Engineer: The target is a type II toxin-antitoxin system RelE/ParE family toxin from Pseudonocardiaceae.

Target sequence: MTYSVKVLRPARKVLEKLARAQPKHAEAIEDAIEDLAEEPRPRCGKPLTGVPGVWRIRVGGYRVCYTINDGELLVLVVTISTRDDVYQMLRRYLGQ

Starting nanobody sequence: QVQLVESGGALVQPGGSLRLSCAASGFTLSKVNNRWYRQAPGKEREWVAGMAIIRGFPSYEDSVKGRFTISRDDARNTVYLQMNSLKPEDTAVYYCNVRIGVHYWGQGTQVTVSS

The two are predicted to dock like this:
């Protein structure tokens, strides 16, 4: 069962900056995101504490936060950030 | 049977140009991330350039930015690396790479930049 993976604009902008500045980190993150198409709930992934419906995986020093819609077979990557600012980035996404 | 076949490597003088090709079979290149790596003698294999489906533009290692261009011909299921202004430190075996669950590699093509 293969999910569609879409990356929302805030996370896409982070990937674009990483691809220019730290392409090895961007590569690793891109691979991890692509893997979610085959398994949206990997063993290394966890629900994000305090944010219902959001999952996260860790890639190096980065957190990739995403939602899963099993009915539509869709993974939405909503943020990519460091551990220190993941909740700050999510507050902006959630309109705070 | 995923297969990648690199070609186009040659001996070239500093300042010269080469175009590497990677012909793919057993899968569709436009549906996966495409990458070029290189490995110089005695060194670890290092990433050079990539074309990821999720960001829509190529990326490059700092030392090759402005000199190398990755591109893809979807009709021929082939990815290219145009290498301009070649330097002796670009000497390496160049590998095409895709990841479909696991990494798949070609056998590599030798690029030698020497006077």

Analyst: All structures and binding effects here are computed predictions, not measurements.

Engineer: Numbering each chain sequentially, after editing the binder's phenylalanine 57 to glutamine, does it bind more or less avidly?

Analyst: Less avidly, the prediction suggests. Phe57, in CDR2, rests against the target's helical residues Glu16, Ala19 and Arg20, whereas the mutant has no reliable pose. A flexible polar amide probably replaces that broad ring poorly.

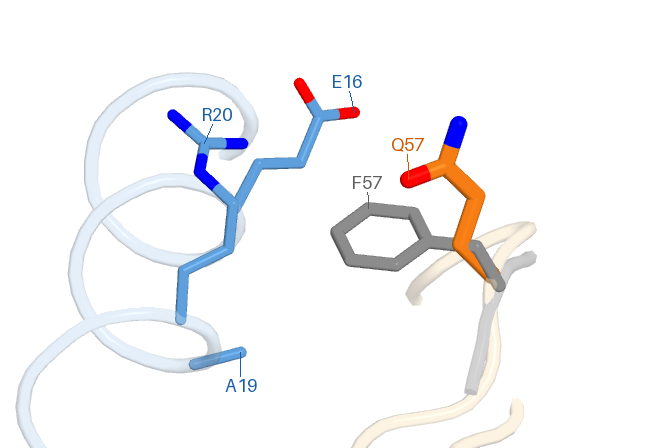
Phenylalanine 57 to glutamine, with the old side chain gray, the new one orange, and target Glu16, Ala19 and Arg20 blue. Only one of the repeated predictions is pictured each time, with dashes for its possible hydrogen bonds; a bond that most other predictions lack is treated as absent in the text.

Engineer: What's the likely effect of phenylalanine 57 to leucine?

Analyst: A predicted loss in binding. This mutant cannot be placed with confidence either. Leucine keeps the hydrophobic character, so the ring's size or flatness may be what suits the target helix.

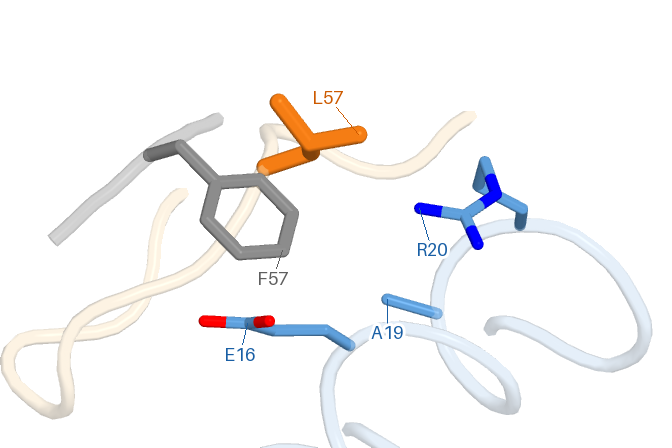
Phenylalanine 57 to leucine, beside target Glu16, Ala19 and Arg20.

Engineer: Would the arginine 35 to glutamine mutant outcompete the parent?

Analyst: No, it is predicted to lose. The binder's Arg35, in CDR1, forms salt bridges with target Glu27 and Asp31. Neutral glutamine cannot pair charges with those acids, which may be why no convincing complex emerges.

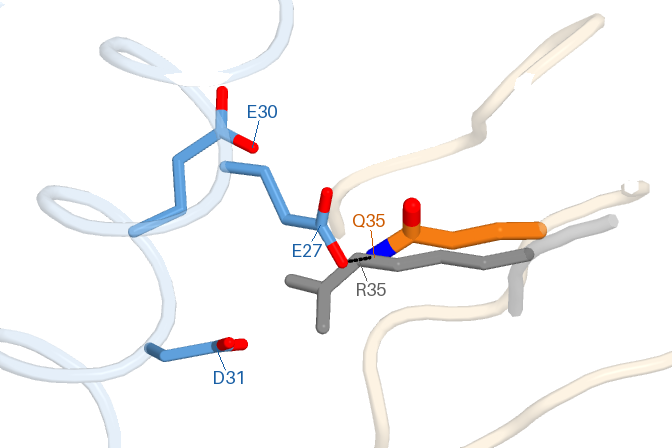
Arginine 35 to glutamine, with target Glu27, Glu30 and Asp31.

Engineer: Explain briefly how glycine 56 to aspartate changes binding.

Analyst: It boosts predicted binding, and this mutant becomes the parent. Gly56, in CDR2, has no consistent partner. Asp56 sits near the target's similarly charged Glu16, while binder Ile54 loses its packing against target Ile33, and binder Arg55 its packing against target Glu30. These contacts don't explain the gain.

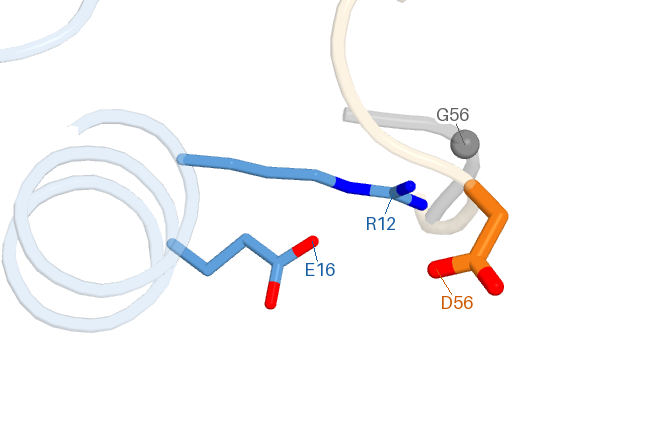
Glycine 56 to aspartate, near target Arg12 and Glu16.

Engineer: After arginine 55 to proline, is binding more or less avid?

Analyst: Less avid, as modelled. The parent's Arg55, in CDR2, touches target Ala19 and forms a salt bridge with Glu30. The mutant's placement is uncertain. Proline removes the charge and constrains the backbone, and either could hurt.

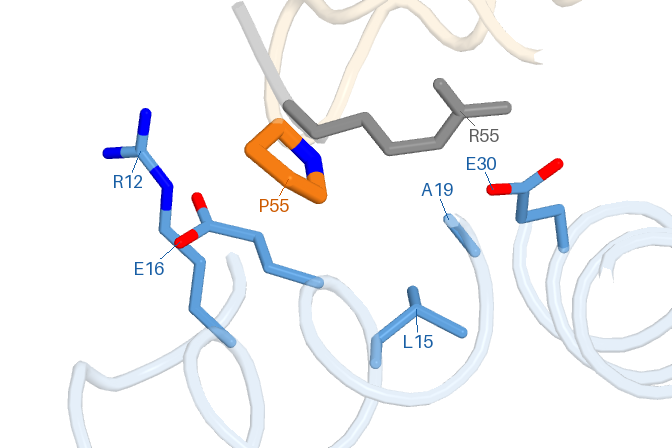
Arginine 55 to proline, overlaid on the parent's pose, with target Arg12, Leu15, Glu16, Ala19 and Glu30.

Engineer: What should I expect from arginine 55 to aspartate together with aspartate 56 to glutamate?

Analyst: A large predicted loss, with no dependable pose. The binder gives up the arginine that pairs with target Glu30, and the loop carries adjacent acids toward a surface bearing Glu16 and Glu30. Repulsion is plausible, though neither edit can be blamed alone.

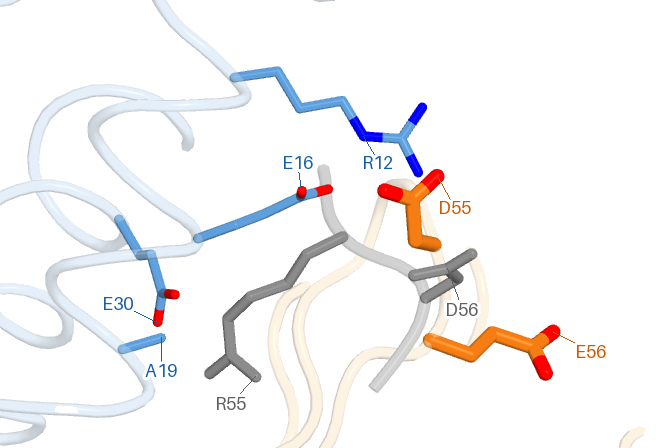
Arginine 55 to aspartate and aspartate 56 to glutamate, overlaid on the parent's pose, with target Arg12, Glu16, Ala19 and Glu30.

Engineer: Would aspartate 56 to histidine beat the parent for the target?

Analyst: No, it is expected to fall behind. Histidine removes the negative charge near target Glu16, yet the complex becomes uncertain. Since aspartate also beats glycine, it seems to offer something that outweighs that unfavorable neighbor.

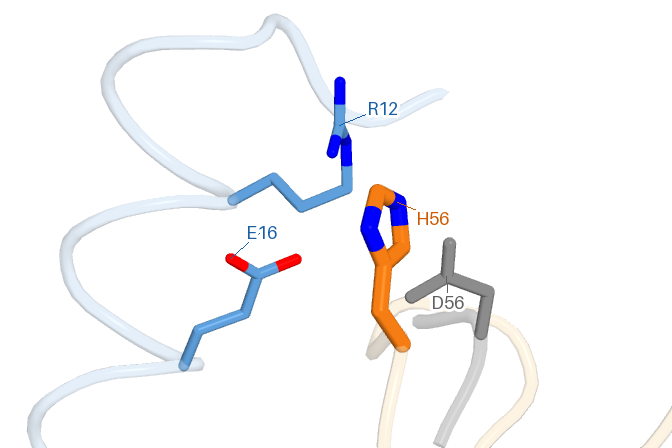
Aspartate 56 to histidine, near target Arg12 and Glu16.

Engineer: How does arginine 55 to methionine plus phenylalanine 57 to tyrosine change binding?

Analyst: It leaves predicted binding about as is, so the parent stays. Binder Met55 trades the Glu30 salt bridge and Ala19 contact for packing against target Arg12, Leu15 and Glu16. Binder Tyr57 still touches target Glu16 and adds a hydrogen bond to it, but leaves Ala19 and Arg20. Gains and losses may cancel.

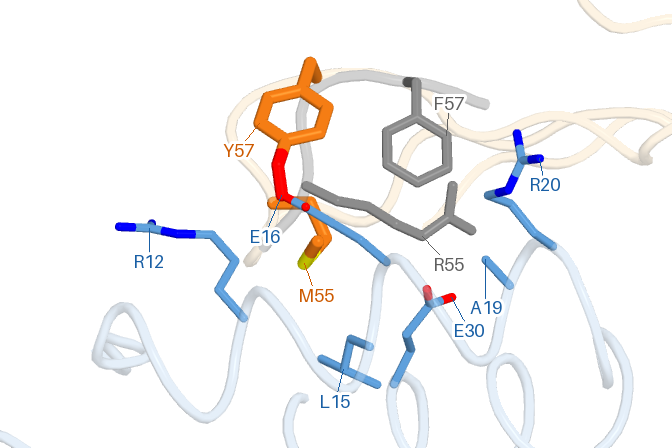
Arginine 55 to methionine and phenylalanine 57 to tyrosine, with target Arg12, Leu15, Glu16, Ala19, Arg20 and Glu30.

Engineer: After alanine 52 to serine and isoleucine 54 to phenylalanine, does the binder hold on more or less avidly?

Analyst: Far more avidly, by prediction, and both CDR2 edits carry forward. Binder Ser52 hydrogen-bonds to target Glu30, which alanine only touches. Binder Phe54 keeps isoleucine's contacts with target Val7 and Glu30, gives up Leu15 and a backbone hydrogen bond to Arg12, and reaches Val5, Ile33 and Glu34. The larger ring may better fill the hydrophobic patch between strand and helix, but the two edits' contributions can't be separated.

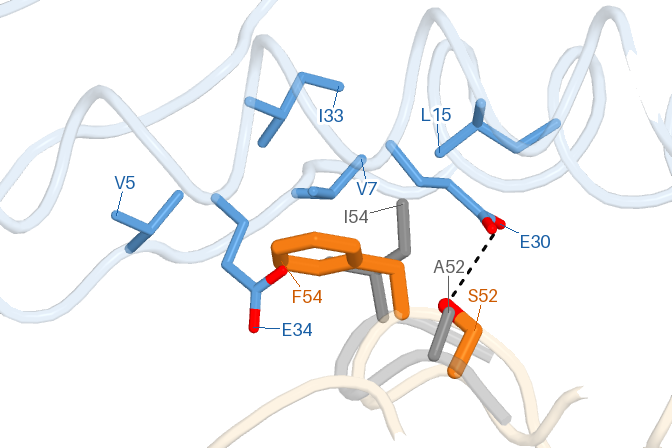
Alanine 52 to serine and isoleucine 54 to phenylalanine, with target Val5, Val7, Leu15, Glu30, Ile33 and Glu34.

Engineer: What's the likely effect of histidine 103 to phenylalanine?

Analyst: No real change in computed binding, and the edit is dropped. Either ring at this CDR3 position only grazes target Asp31, so it probably contributes little.

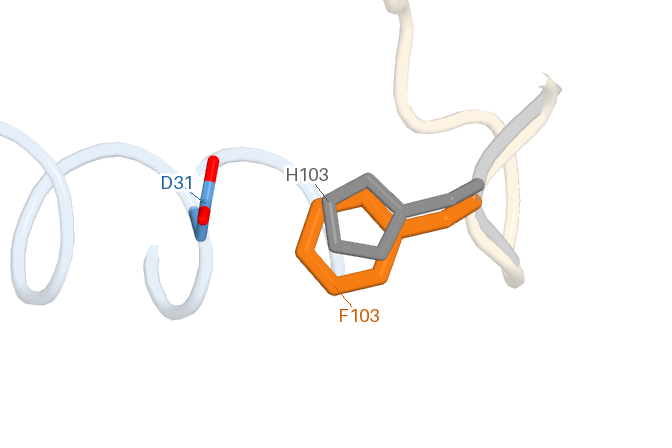
Histidine 103 to phenylalanine, beside target Asp31.

Engineer: Would the serine 59 to threonine mutant outcompete the parent?

Analyst: Plausibly not; they are predicted to be evenly matched, and serine stays. In CDR2, threonine's extra methyl turns a glancing approach to target Ala19 and Pro23 into real packing, without apparent benefit.

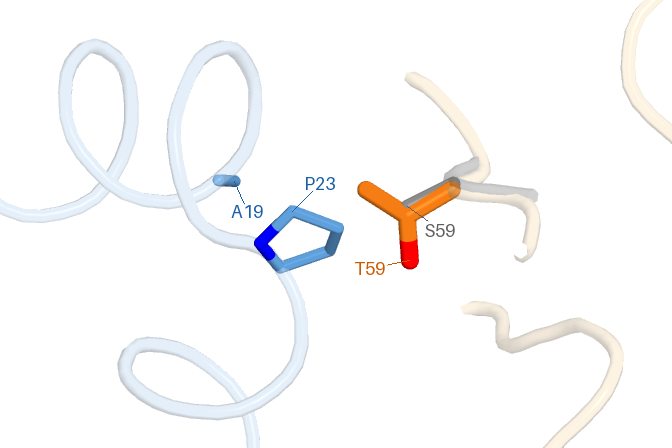
Serine 59 to threonine, with target Ala19 and Pro23.

Engineer: Explain how asparagine 33 to arginine changes binding.

Analyst: It strengthens modelled binding, and Arg33 joins the parent. In CDR1, Asn33 touches and hydrogen-bonds to target Glu34. Arginine forms salt bridges with target Glu27, Glu30, Asp31 and Glu34, and hydrogen-bonds to Glu27's backbone. A long, positive side chain appears well matched to this acidic helix face. CDR2's contacts shift too: binder Arg55 picks up target Leu15 and Glu16, while binder Phe57 leaves target Ala19 and Arg20.

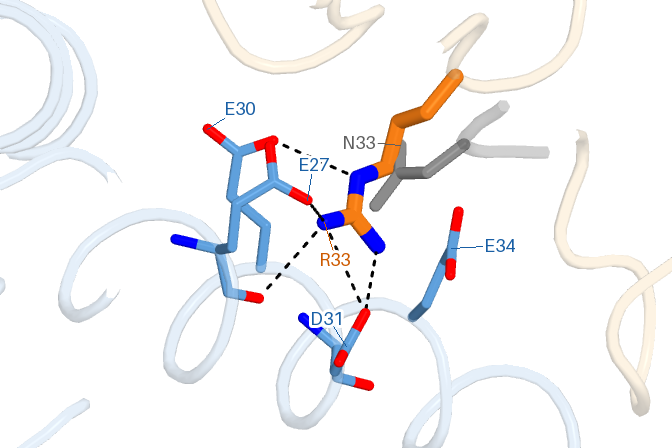
Asparagine 33 to arginine, with target Glu27, Glu30, Asp31 and Glu34.

Engineer: After arginine 99 to tyrosine, is binding more or less avid?

Analyst: Much less avid, in the prediction. The binder's Arg99, in CDR3, lies against target Asp31 and pairs with Glu34 and Asp35. Tyrosine touches both aspartates and hydrogen-bonds to Asp35, but those neutral contacts apparently cannot replace the salt bridges.

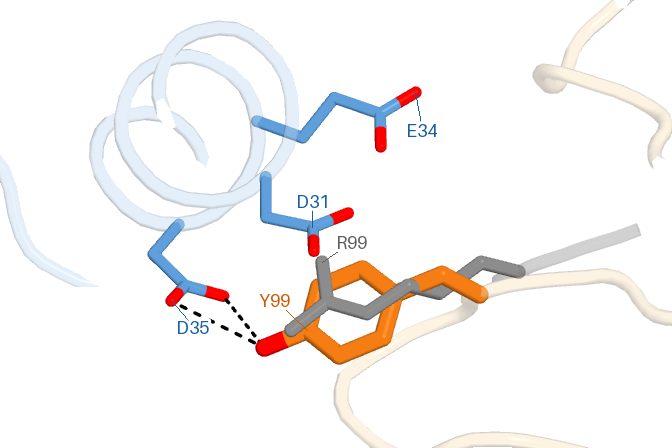
Arginine 99 to tyrosine, with target Asp31, Glu34 and Asp35.

Engineer: What's the likely result of phenylalanine 54 to tyrosine with phenylalanine 57 to tyrosine?

Analyst: Essentially unchanged predicted binding, so the parent stands. Binder Tyr54 retains the packing against target Val7, Glu30, Ile33 and Glu34, adding a backbone hydrogen bond to Arg12. Binder Tyr57 meets target Glu16 as phenylalanine does. With the rings preserved, the added hydroxyls seem tolerated.

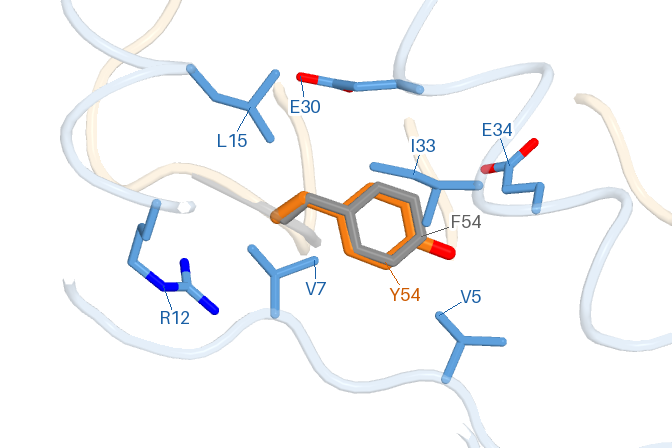
Phenylalanine 54 to tyrosine, with target residues including Val7, Arg12, Glu30, Ile33 and Glu34.

Engineer: Would a mutant with arginine 33 to leucine and phenylalanine 54 to serine outcompete the parent?

Analyst: No, it is predicted to lose badly, and it finds no trustworthy pose. Leucine cannot form salt bridges with the target's acidic helix, and serine is too small to span target Val7 and Ile33 as the ring does. Either change could be responsible.

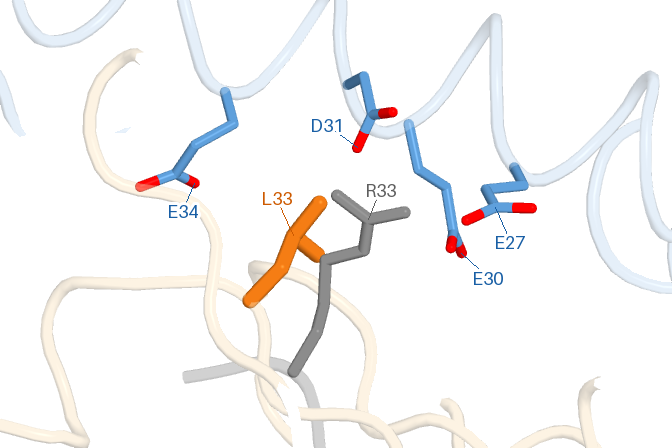
Arginine 33 to leucine in the double mutant, with target Glu27, Glu30, Asp31 and Glu34.

Engineer: How does arginine 33 to leucine change binding by itself?

Analyst: It sharply erodes predicted binding, even with the binder's Phe54 intact. Leucine still rests against target Glu30 and Glu34, with a backbone hydrogen bond to the latter, but this position's salt bridges vanish. Packing alone looks insufficient here.

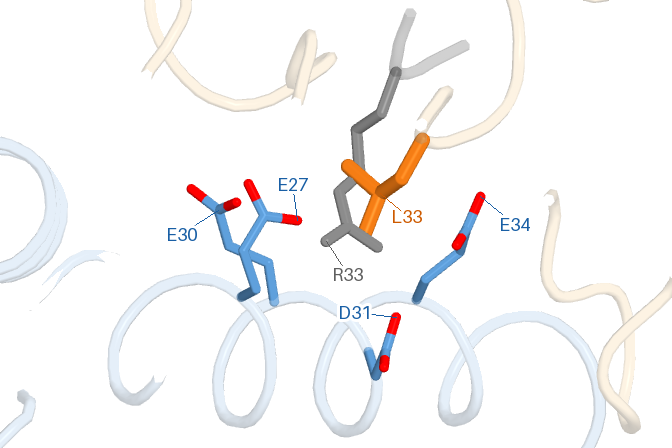
Arginine 33 to leucine alone, with target Glu27, Glu30, Asp31 and Glu34.

Engineer: After arginine 33 to phenylalanine and phenylalanine 57 to leucine, does it bind more or less avidly?

Analyst: Far less avidly, as computed, with no well-defined complex. The binder loses both a charge facing the acidic helix and the ring against target Glu16. That fits the earlier losses at these positions, though each edit's share is unknown.

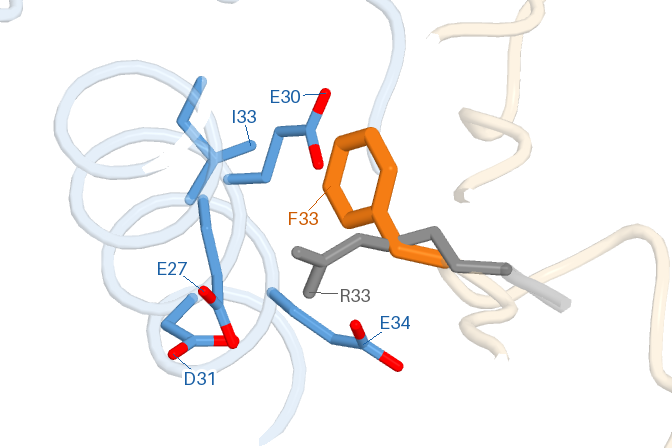
Arginine 33 to phenylalanine, with target Glu27, Glu30, Asp31, Ile33 and Glu34.

Engineer: What's the likely effect of serine 59 to histidine?

Analyst: A large loss in predicted binding. The parent's Ser59 touches target Ala19. Histidine contacts target Glu16, Ala19 and Arg20 and hydrogen-bonds to Glu16, but the binder's framework Lys65 loses its hydrogen bond to the backbone of target Arg20. The bulkier ring may disturb the fit, although the contacts don't clearly explain so large a drop.

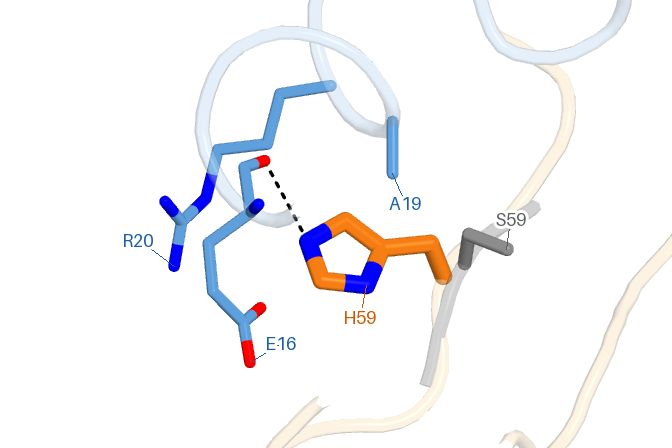
Serine 59 to histidine, with target Glu16, Ala19 and Arg20.

Engineer: Which design comes out best overall?

Analyst: The one combining glycine 56 to aspartate, alanine 52 to serine, isoleucine 54 to phenylalanine and asparagine 33 to arginine. It is predicted to bind far better than the starting design, with a confidently modelled interface.

Its sequence is: QVQLVESGGALVQPGGSLRLSCAASGFTLSKVRNRWYRQAPGKEREWVAGMSIFRDFPSYEDSVKGRFTISRDDARNTVYLQMNSLKPEDTAVYYCNVRIGVHYWGQGTQVTVSS

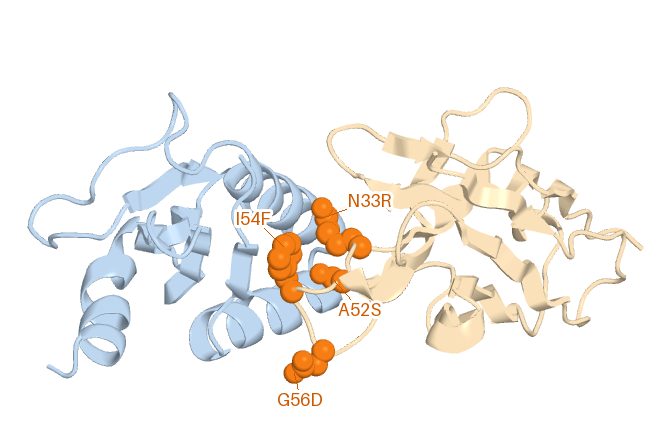
The whole final complex, with the target pale blue, the binder pale orange, and side chains that differ from the start as orange spheres.

Engineer: What does this target want from a binder?

Analyst: The predictions favor positive charge facing the target's acidic helix, from Glu27 to Asp35. Binder arginines 33, 35 and 99 supply it, and every neutral alternative tried at those positions does worse. Binder Arg55 also pairs with target Glu30, though methionine there is tolerated alongside Tyr57.

In CDR2, they favor an aromatic ring at 54 over target Val7 and Ile33, together with serine at 52 bonding to target Glu30, and another aromatic ring at 57 against target Glu16. Aspartate is preferred at binder position 56, perhaps because it can form a salt bridge with target Arg12, as it does in the best design. Binder position 59 suits a small serine or threonine. Framework Trp47 and Lys65 also touch the target, but their importance is untested.

They argue against removing the positive charge at binder positions 33, 35 or 99, losing the ring at 57, putting proline at 55, making both 55 and 56 acidic, or placing histidine at 59, where extra contacts come with much weaker predicted binding.